The binder covers a largely nonpolar patch on the acetoacetate metabolism regulatory protein AtoC from Euryarchaeota. The patch consists of one face of a helix, the neighbouring loops and the start of another helix, with charged side chains among the hydrophobic ones. The binder is a 69-residue miniprotein. All structures and outcomes here are computed predictions, and none has been measured.

Target sequence: MVKVLIAEDYLELLDFYKISLGYELLLAKDGDEALEMYIKHKPDIVLMDLKLPKKDGIEVTKEILKIDPDARIVAITAYGYLGPKALEVGAKDVIRKPFKISELNDLISKYAKKQN

Starting binder: SEEERERARVTKASRAIVLFLIRLMRDLGEEPPPKSVIDAAFGMVAEISLFSDDKVREIIREVLKKVLQ

In silico complex, binder last:
């Protein structure tokens, strides 16, 4: 089963993900937690909100890619100016809020590590 | 019944999304009109529901009314 780390500080949206997604979910509510969970669990893909408390999502993306250059990170943001910055530091793609669940599932299928 | 379980699931998802959208809009400095919240929530919830579009919108309207009390 695909292991998905979601970094998101809107707890209501995390609740929606729990209801609507069928993957093994790791849920982080700030940037420090997201980095810690990546190191500990090595997820197949990261859905990274770029506006996180404590450590912003662009910095966490850079840190994860230093540790694991093969990391698969898709940025999520309501702020259009952050998309290009995320791609510049190595995110695979960007999705804007609000989004359709089908768009999210397509990106997970496209970018998640893995096989077997 | 199965319909009652599906309604509970869709109601729970709708509540999560309605609350998220209200909070997002306020963080962006907006006061969203109820129709805009309903339309956006429908776009996120409809794909996960077995109900018709009209039924999903009805559930979302009920949820929004309760949230705004």
């Amino acid at each position: 089963m695909v292991k998905v780390l979601i970094a998101e500080d809107y707890l209501e949206l995390l609740d929606f993900y729990k209801i609507s997604l069928g993957y093994e979910l790791l849920l982080a509510k700030d940037g420090d937690e997201a980095l810690e969970m990546y190191i500990k669990h090595k997820p197949d893909i990261v859905l990274m909100d770029l506006k996180l408390p404590k450590k912003d999502g662009i910095e966490v993306t850079k840190e994860i890619l230093k540790i694991d250059p093969d990391a698969r990170i898709v940025a999520i943001t309501a702020y259009g100016y952050l998309g290009p910055k995320a791609l510049e530091v190595g995110a695979k793609d960007v999705i804007r809020k609000p989004f359709k669940i089908s768009e999210l599932n397509d990106l997970i299928s496209k970018y998640a590590k893995k096989q077997n | 019944s199965e319909e009652e379980r599906e309604r509970a699931r869709v109601t729970k998802a709708s509540r999560a999304i309605v609350l998220f959208l209200i909070r997002l809009m306020r963080d962006l400095g907006e006061e969203p009109p109820p129709k805009s919240v309903i339309d956006a929530a429908f776009g996120m919830v409809a794909e996960i529901s077995l109900f018709s579009d009209d039924k999903v919108r009805e559930i979302i309207r009920e949820v929004l009314k309760k949230v705004l009390q």

On the binder's first helix, K12, A13, A16 and I17 lie over target F16 and I19. Farther along, binder L19, F20, R23, L24, D27 and L28 meet a region formed by target Y10, E12, L13, A78, Y79 and K97. From the second helix, binder M44 touches target F16 and F99, E47 engages target K100 to S102, and I48 rests on target S20 and I101. Each variant is built on the running best, initially this starting design, and compared with it.

Consider F20H. Relative to the running best, the predicted affinity for the target is sharply lowered. Binder F20 lies against target Y10, L13 and K97, and histidine keeps these neighbours while adding a hydrogen bond to K97. However, binder R23 shifts its packing from target Y10 to E12, and binder D27 stops packing against Y10. The new hydrogen bond apparently cannot compensate for a smaller, more polar ring.

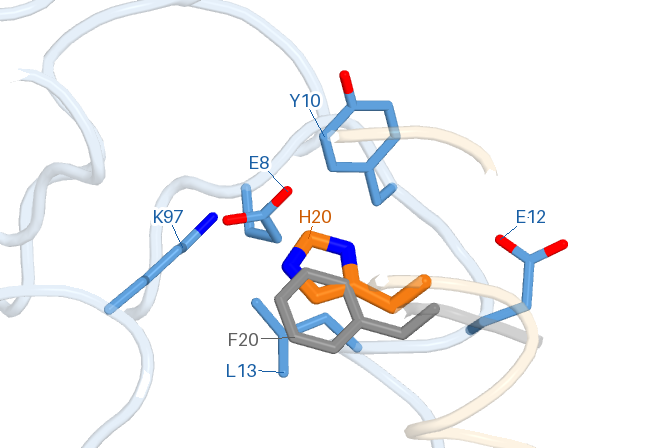
F20H beside target Y10, L13 and K97, with the old side chain in gray, the new one in orange and target residues in blue. Dashes in these pictures mark polar contacts in a single prediction; a bond that most other predictions lack is treated as absent in the text.

The A13I variant is dropped, as it is predicted to bind the target worse. Isoleucine touches target F16 and I19 just as alanine does, but binder I48 loses contact with target S20. A bulky, branched side chain may prop the helices apart where a methyl group lets them sit close.

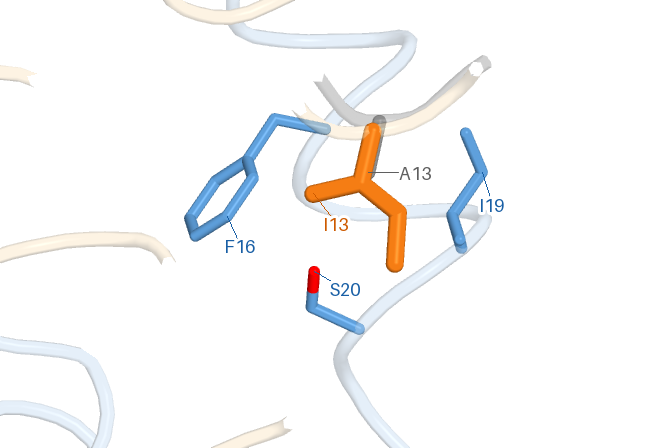
A13I with target F16, I19 and S20.

If K12F is engineered into this binder, the target is expected to find it a far looser partner. Binder K12 rests on target I19, whereas the variant cannot be placed reliably on the target. Lysine offers a flexible hydrocarbon stem with a charged tip, a combination that a rigid ring may be unable to replace.

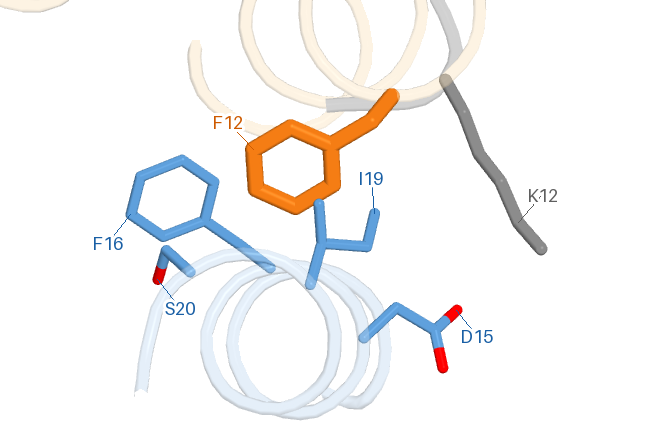
K12F overlaid on the earlier design's pose, near target D15, F16 and I19.

The thing to know about K12L+A16N is that it greatly weakens the modelled interaction. Before the changes, binder K12 touches target I19 and binder A16 touches target F16; afterwards, no dependable binding arrangement emerges. A polar amide may suit the target's aromatic ring poorly, but the effects of the two changes cannot be separated.

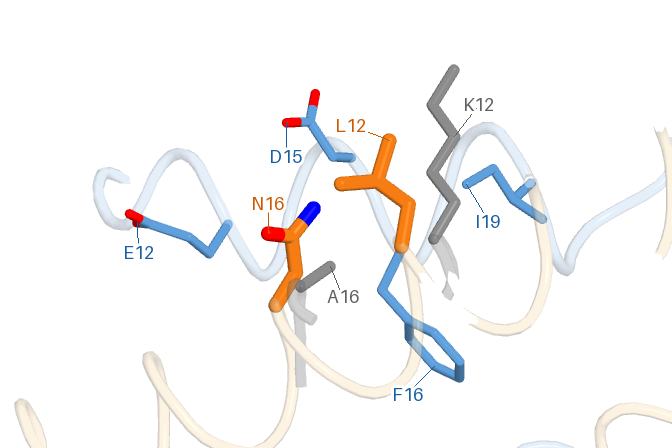
K12L+A16N with target E12, D15, F16 and I19.

What A13I+L19A does to predicted binding is weaken it severely. Binder position 13 still meets target F16 and I19, and position 19 still meets target E12. Packing is lost, however, between binder A16 and target F16 and between binder D27 and target Y10. Since A13I alone costs less, trimming the leucine appears to add to the damage, perhaps by removing support along the helix.

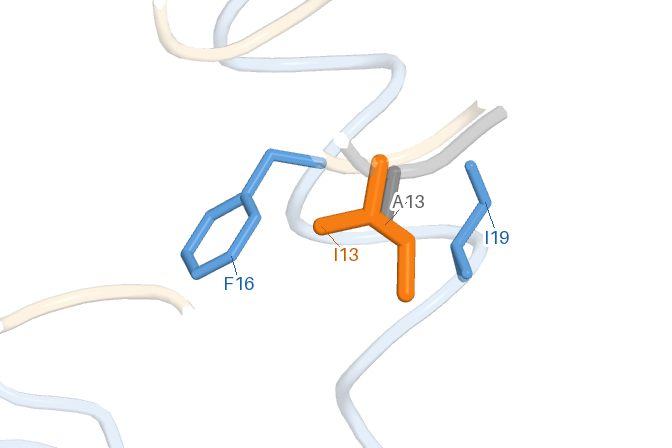
The A13I change of this pair, with target F16 and I19.

Consider A13S. Computed affinity falls far below that of the running best. Alanine's methyl group sits against target F16 and I19, but with serine the binder has no trustworthy placement. Serine is only a little larger, so polarity is the likelier problem: a hydroxyl would give up water for neighbours whose side chains cannot hydrogen-bond to it.

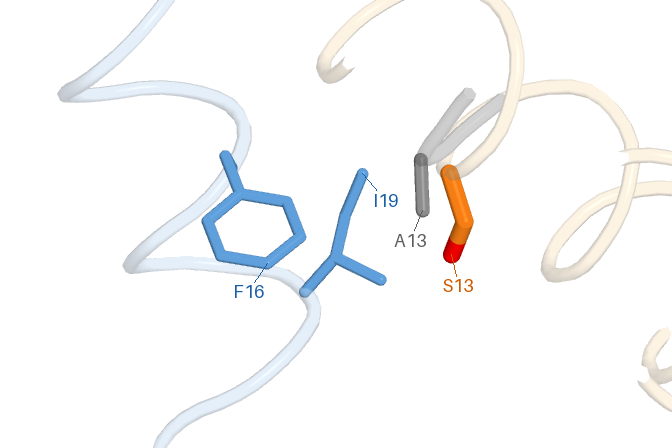
A13S overlaid on the earlier design's pose, beside target F16 and I19.

The A13Q variant is dropped, with much worse predicted binding. The fit of binder A13 against target F16 and I19 again gives way to an uncertain complex. Glutamine is comfortable in helices, so its bulk and polar amide are more plausible causes than a disturbed backbone.

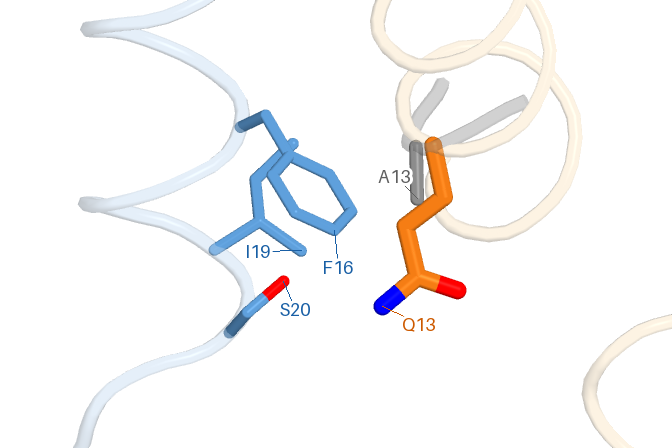
A13Q with target F16, I19 and S20.

If A40L is engineered into the binder, the target is expected to find it a tighter partner. Binder A40, on the second helix, has no consistent contact with the target, while leucine just grazes target P98. The longer side chain may extend the hydrophobic interface toward the proline ring, although so light a touch is only a partial explanation. A40L is carried forward in the new running best.

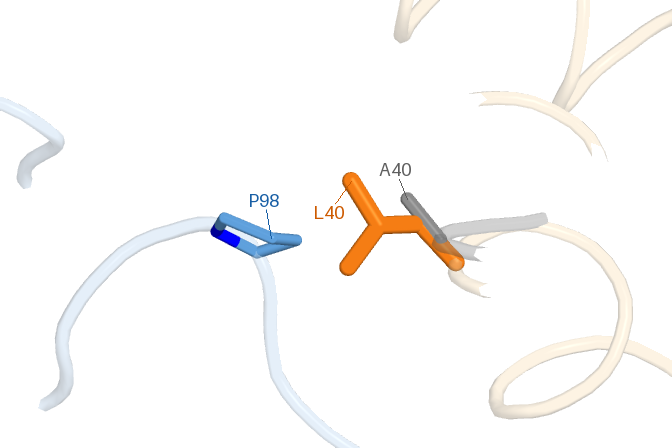
A40L with target P98.

The thing to know about K12Y is that it greatly weakens the predicted interaction. Tyrosine retains lysine's contact with target I19 and both packs against and hydrogen-bonds to target D15. Binder L24 and L40 also gain contact with target A78 and P98, respectively. These contacts do not explain the loss, though removing a positive charge near the acidic D15 might, and every replacement tried for K12 shares that feature.

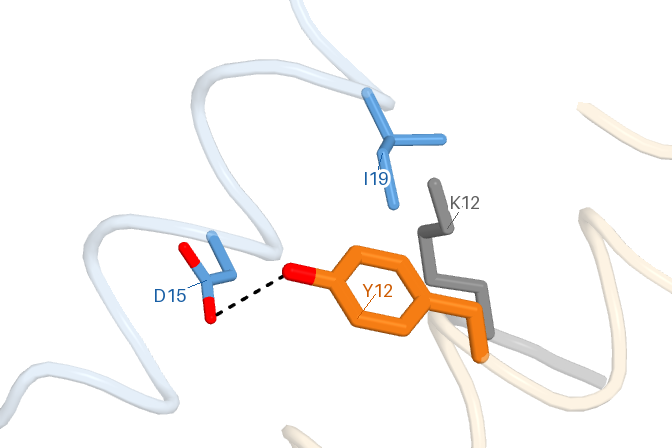
K12Y with target D15 and I19.

What A13L does to modelled binding is weaken it sharply. Leucine keeps target F16 and I19 as neighbours and reaches S20, while binder L40, E47 and I48 gain packing. Yet binder E47 loses its hydrogen bond to the backbone of target I101, and binder D27 no longer packs against target Y10. Extra bulk here seems to shift the binder at the expense of better-placed interactions.

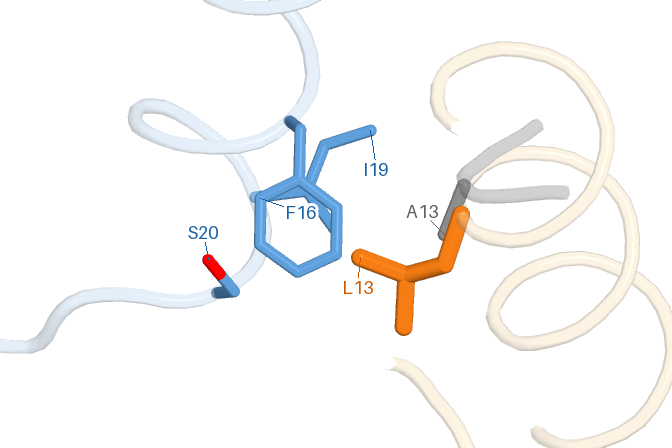
A13L with target F16, I19 and S20.

Consider F20L. Relative to the running best, predicted affinity is much reduced. Leucine still touches target Y10 and L13 but misses K97, and binder D27 loses its packing against target Y10. Histidine offers a ring and leucine offers hydrophobicity, so their shared decline suggests that this position needs both, as phenylalanine provides.

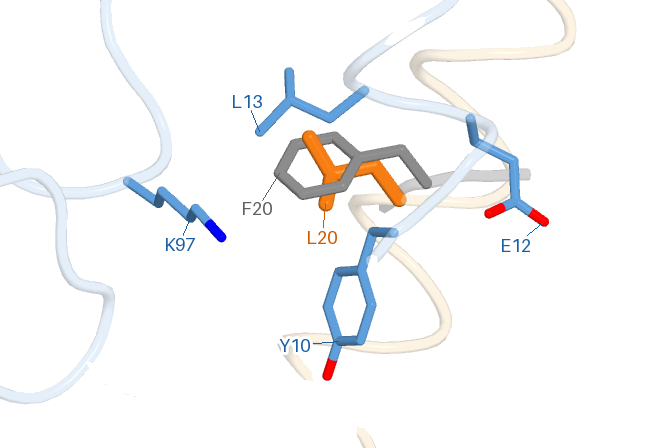
F20L with target Y10, L13 and K97.

The G43M variant is a keeper, predicted to bind the target better. Binder G43 only brushes target K100, whereas methionine lies along P98, F99 and K100. Binder L24 also gains contact with target A78, and binder L40 with target P98. The flexible, nonpolar side chain probably fills vacant space against the loop, and replacing glycine may steady the second helix. The running best now carries A40L+G43M.

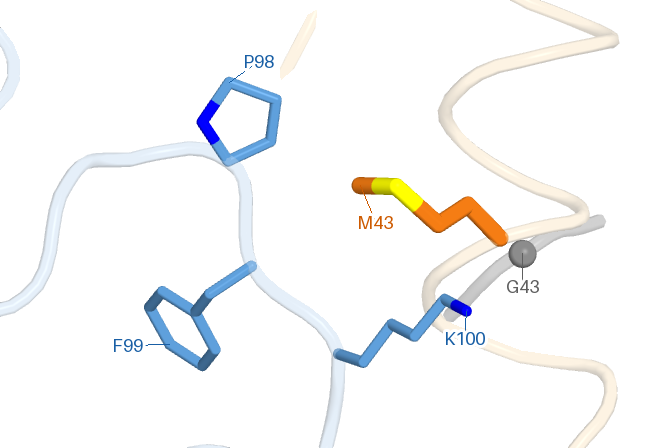
G43M with target P98, F99 and K100.

If D27V is introduced, the target is expected to find this binder a far looser partner. Binder D27 hydrogen-bonds to target Y10 and lies against it, while valine merely skims Y10 and Y79. Binder E47 also loses its bond to the backbone of target I101. Valine's side chain cannot accept a hydrogen bond from tyrosine, which probably accounts for part of the cost.

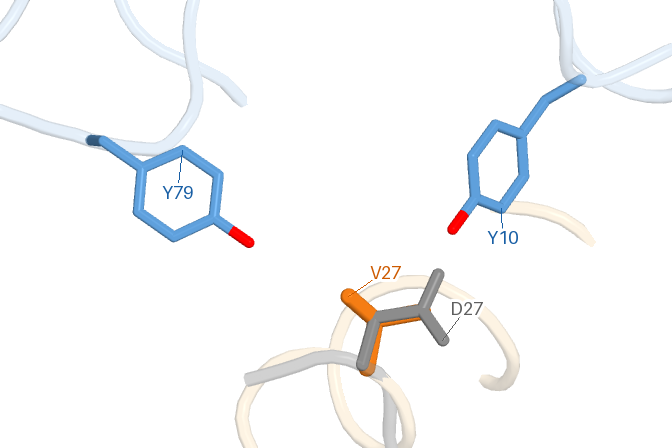
D27V with target Y10 and Y79.

The thing to know about R23K+P33L is that it strengthens the predicted interaction. Like arginine, lysine at binder position 23 touches target Y10 and forms a salt bridge with target E12, and it now packs against E12 too. Binder E47 gains packing against target S102. Position 33, in a binder loop, makes no lasting target contact as either proline or leucine. The lysine may fit more snugly or the loop may settle differently, but neither change is tested alone. Both join the running best.

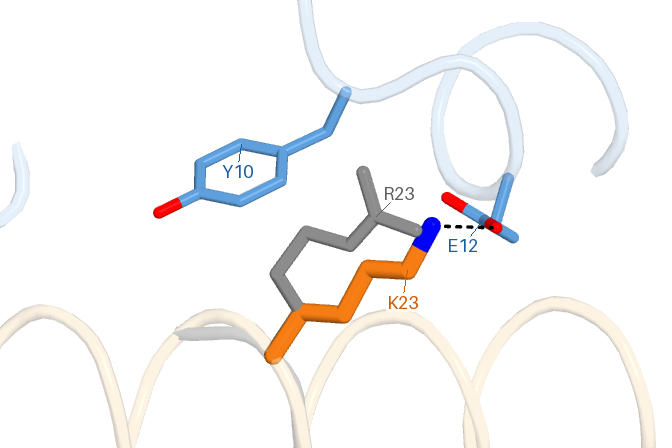
The R23K change of this pair, with target Y10 and E12.

What L19M+D27F does to computed binding is weaken it greatly. In the running best, binder L19 rests on target E12 and binder D27 hydrogen-bonds to target Y10; the variant finds no reliable position. Loss of that bond would agree with the D27V result, although the methionine may also contribute.

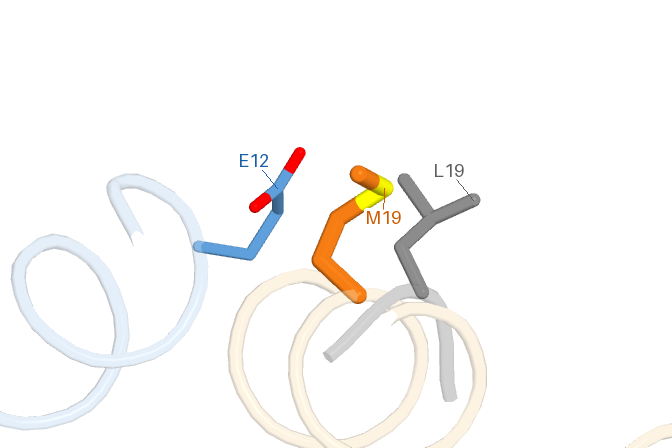
The L19M change of this pair, overlaid on the earlier design's pose beside target E12.

Consider R9S+E47D. Predicted affinity drops steeply relative to the running best, and the geometry of the complex becomes uncertain. Beforehand, binder R9 touches target I19, while binder E47 hydrogen-bonds to the backbone of target I101 and S102 and to the S102 side chain. Backbone amides at the start of a helix suit a carboxylate, and aspartate may be too short to reach them. The shortening of R9 could matter as well.

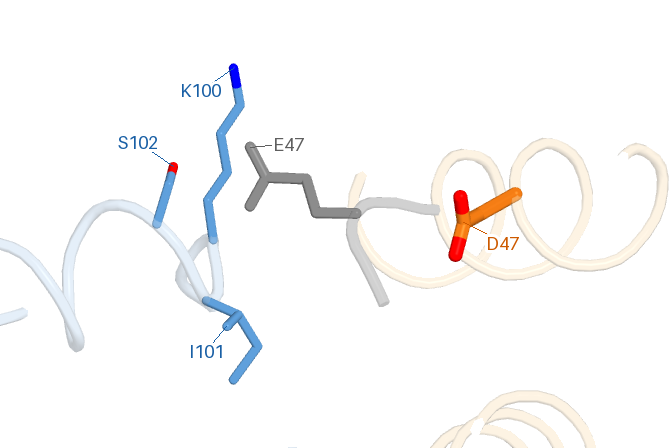
The E47D change of this pair, overlaid on the earlier design's pose with target K100, I101 and S102.

The A13Y+I17K variant is dropped, since it is expected to bind far worse. Binder A13 and I17 both lie against target F16, with A13 also touching target I19, and the variant yields no credible docking. Tyrosine may crowd the site and lysine may bury a charge, but their shares of the loss are unknown.

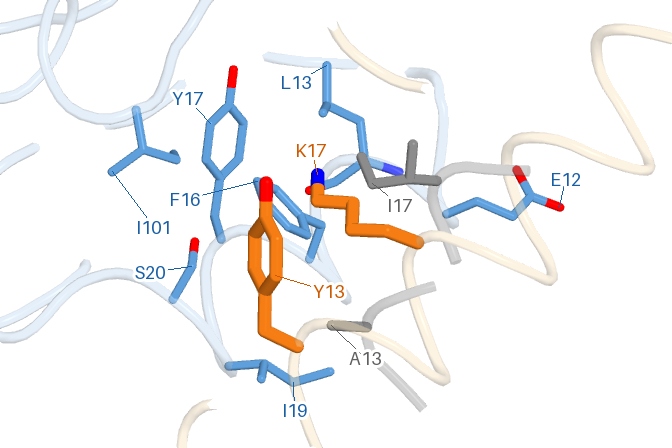
A13Y+I17K overlaid on the earlier design's pose, near target L13, F16, I19 and I101.

If K12F is engineered into the present running best, the target is again predicted to find it a much looser partner. Lysine's contact with target I19 gives way to an unresolved binding mode, as it does in the starting design. The gains made elsewhere evidently do not make this lysine dispensable.

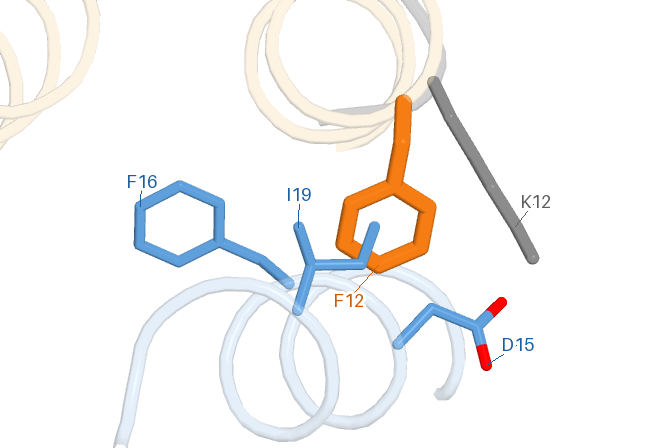
K12F overlaid on the earlier design's pose, with target D15, F16 and I19.

The thing to know about R9I is that it severely weakens the modelled interaction. Binder R9 leans on target I19, and with isoleucine the binder cannot be positioned with confidence. Arginine's reach or charge may matter more here than a simple hydrophobic match, a reading also consistent with R9S+E47D.

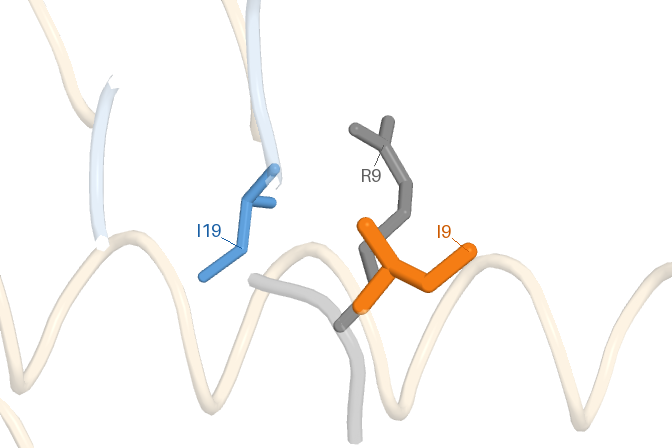
R9I overlaid on the earlier design's pose, beside target I19.

The best design overall is R23K+P33L+A40L+G43M. It is predicted to bind far better than the starting design, and its interface is modelled with confidence.

Final binder: SEEERERARVTKASRAIVLFLIKLMRDLGEEPLPKSVIDLAFMMVAEISLFSDDKVREIIREVLKKVLQ

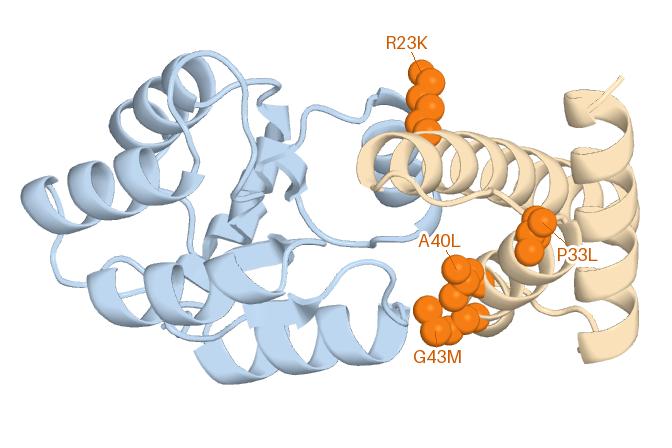
The final complex, with the target in pale blue, the binder in pale orange and the side chains that differ from the start as orange spheres.

The predictions favor a binder whose first helix fits closely over target F16 and I19. That means alanine at binder position 13, with A16 and I17 retained, although those two are changed only in pairs. The long, positively charged R9 and K12 are preferred beside target I19. Around target Y10 and E12, the favored binder residues are a nonpolar aromatic ring at 20, a hydrogen-bonding aspartate at 27, leucine at 19 and a salt-bridging side chain at 23, where lysine does well in company with P33L.

On the second helix, the predictions favor larger nonpolar side chains, leucine at 40 and methionine at 43, against the target loop from P98 to K100. Binder M44 and I48 complete that hydrophobic face, and E47 reaches the backbone of target I101 and S102. The changes to avoid are bulk or polarity at binder position 13, uncharged replacements at 9 or 12, a smaller side chain at 20 and a nonpolar one at 27. On this surface, added bulk is predicted to help where the binder scarcely reaches the target loop, and to hurt where the helices already meet.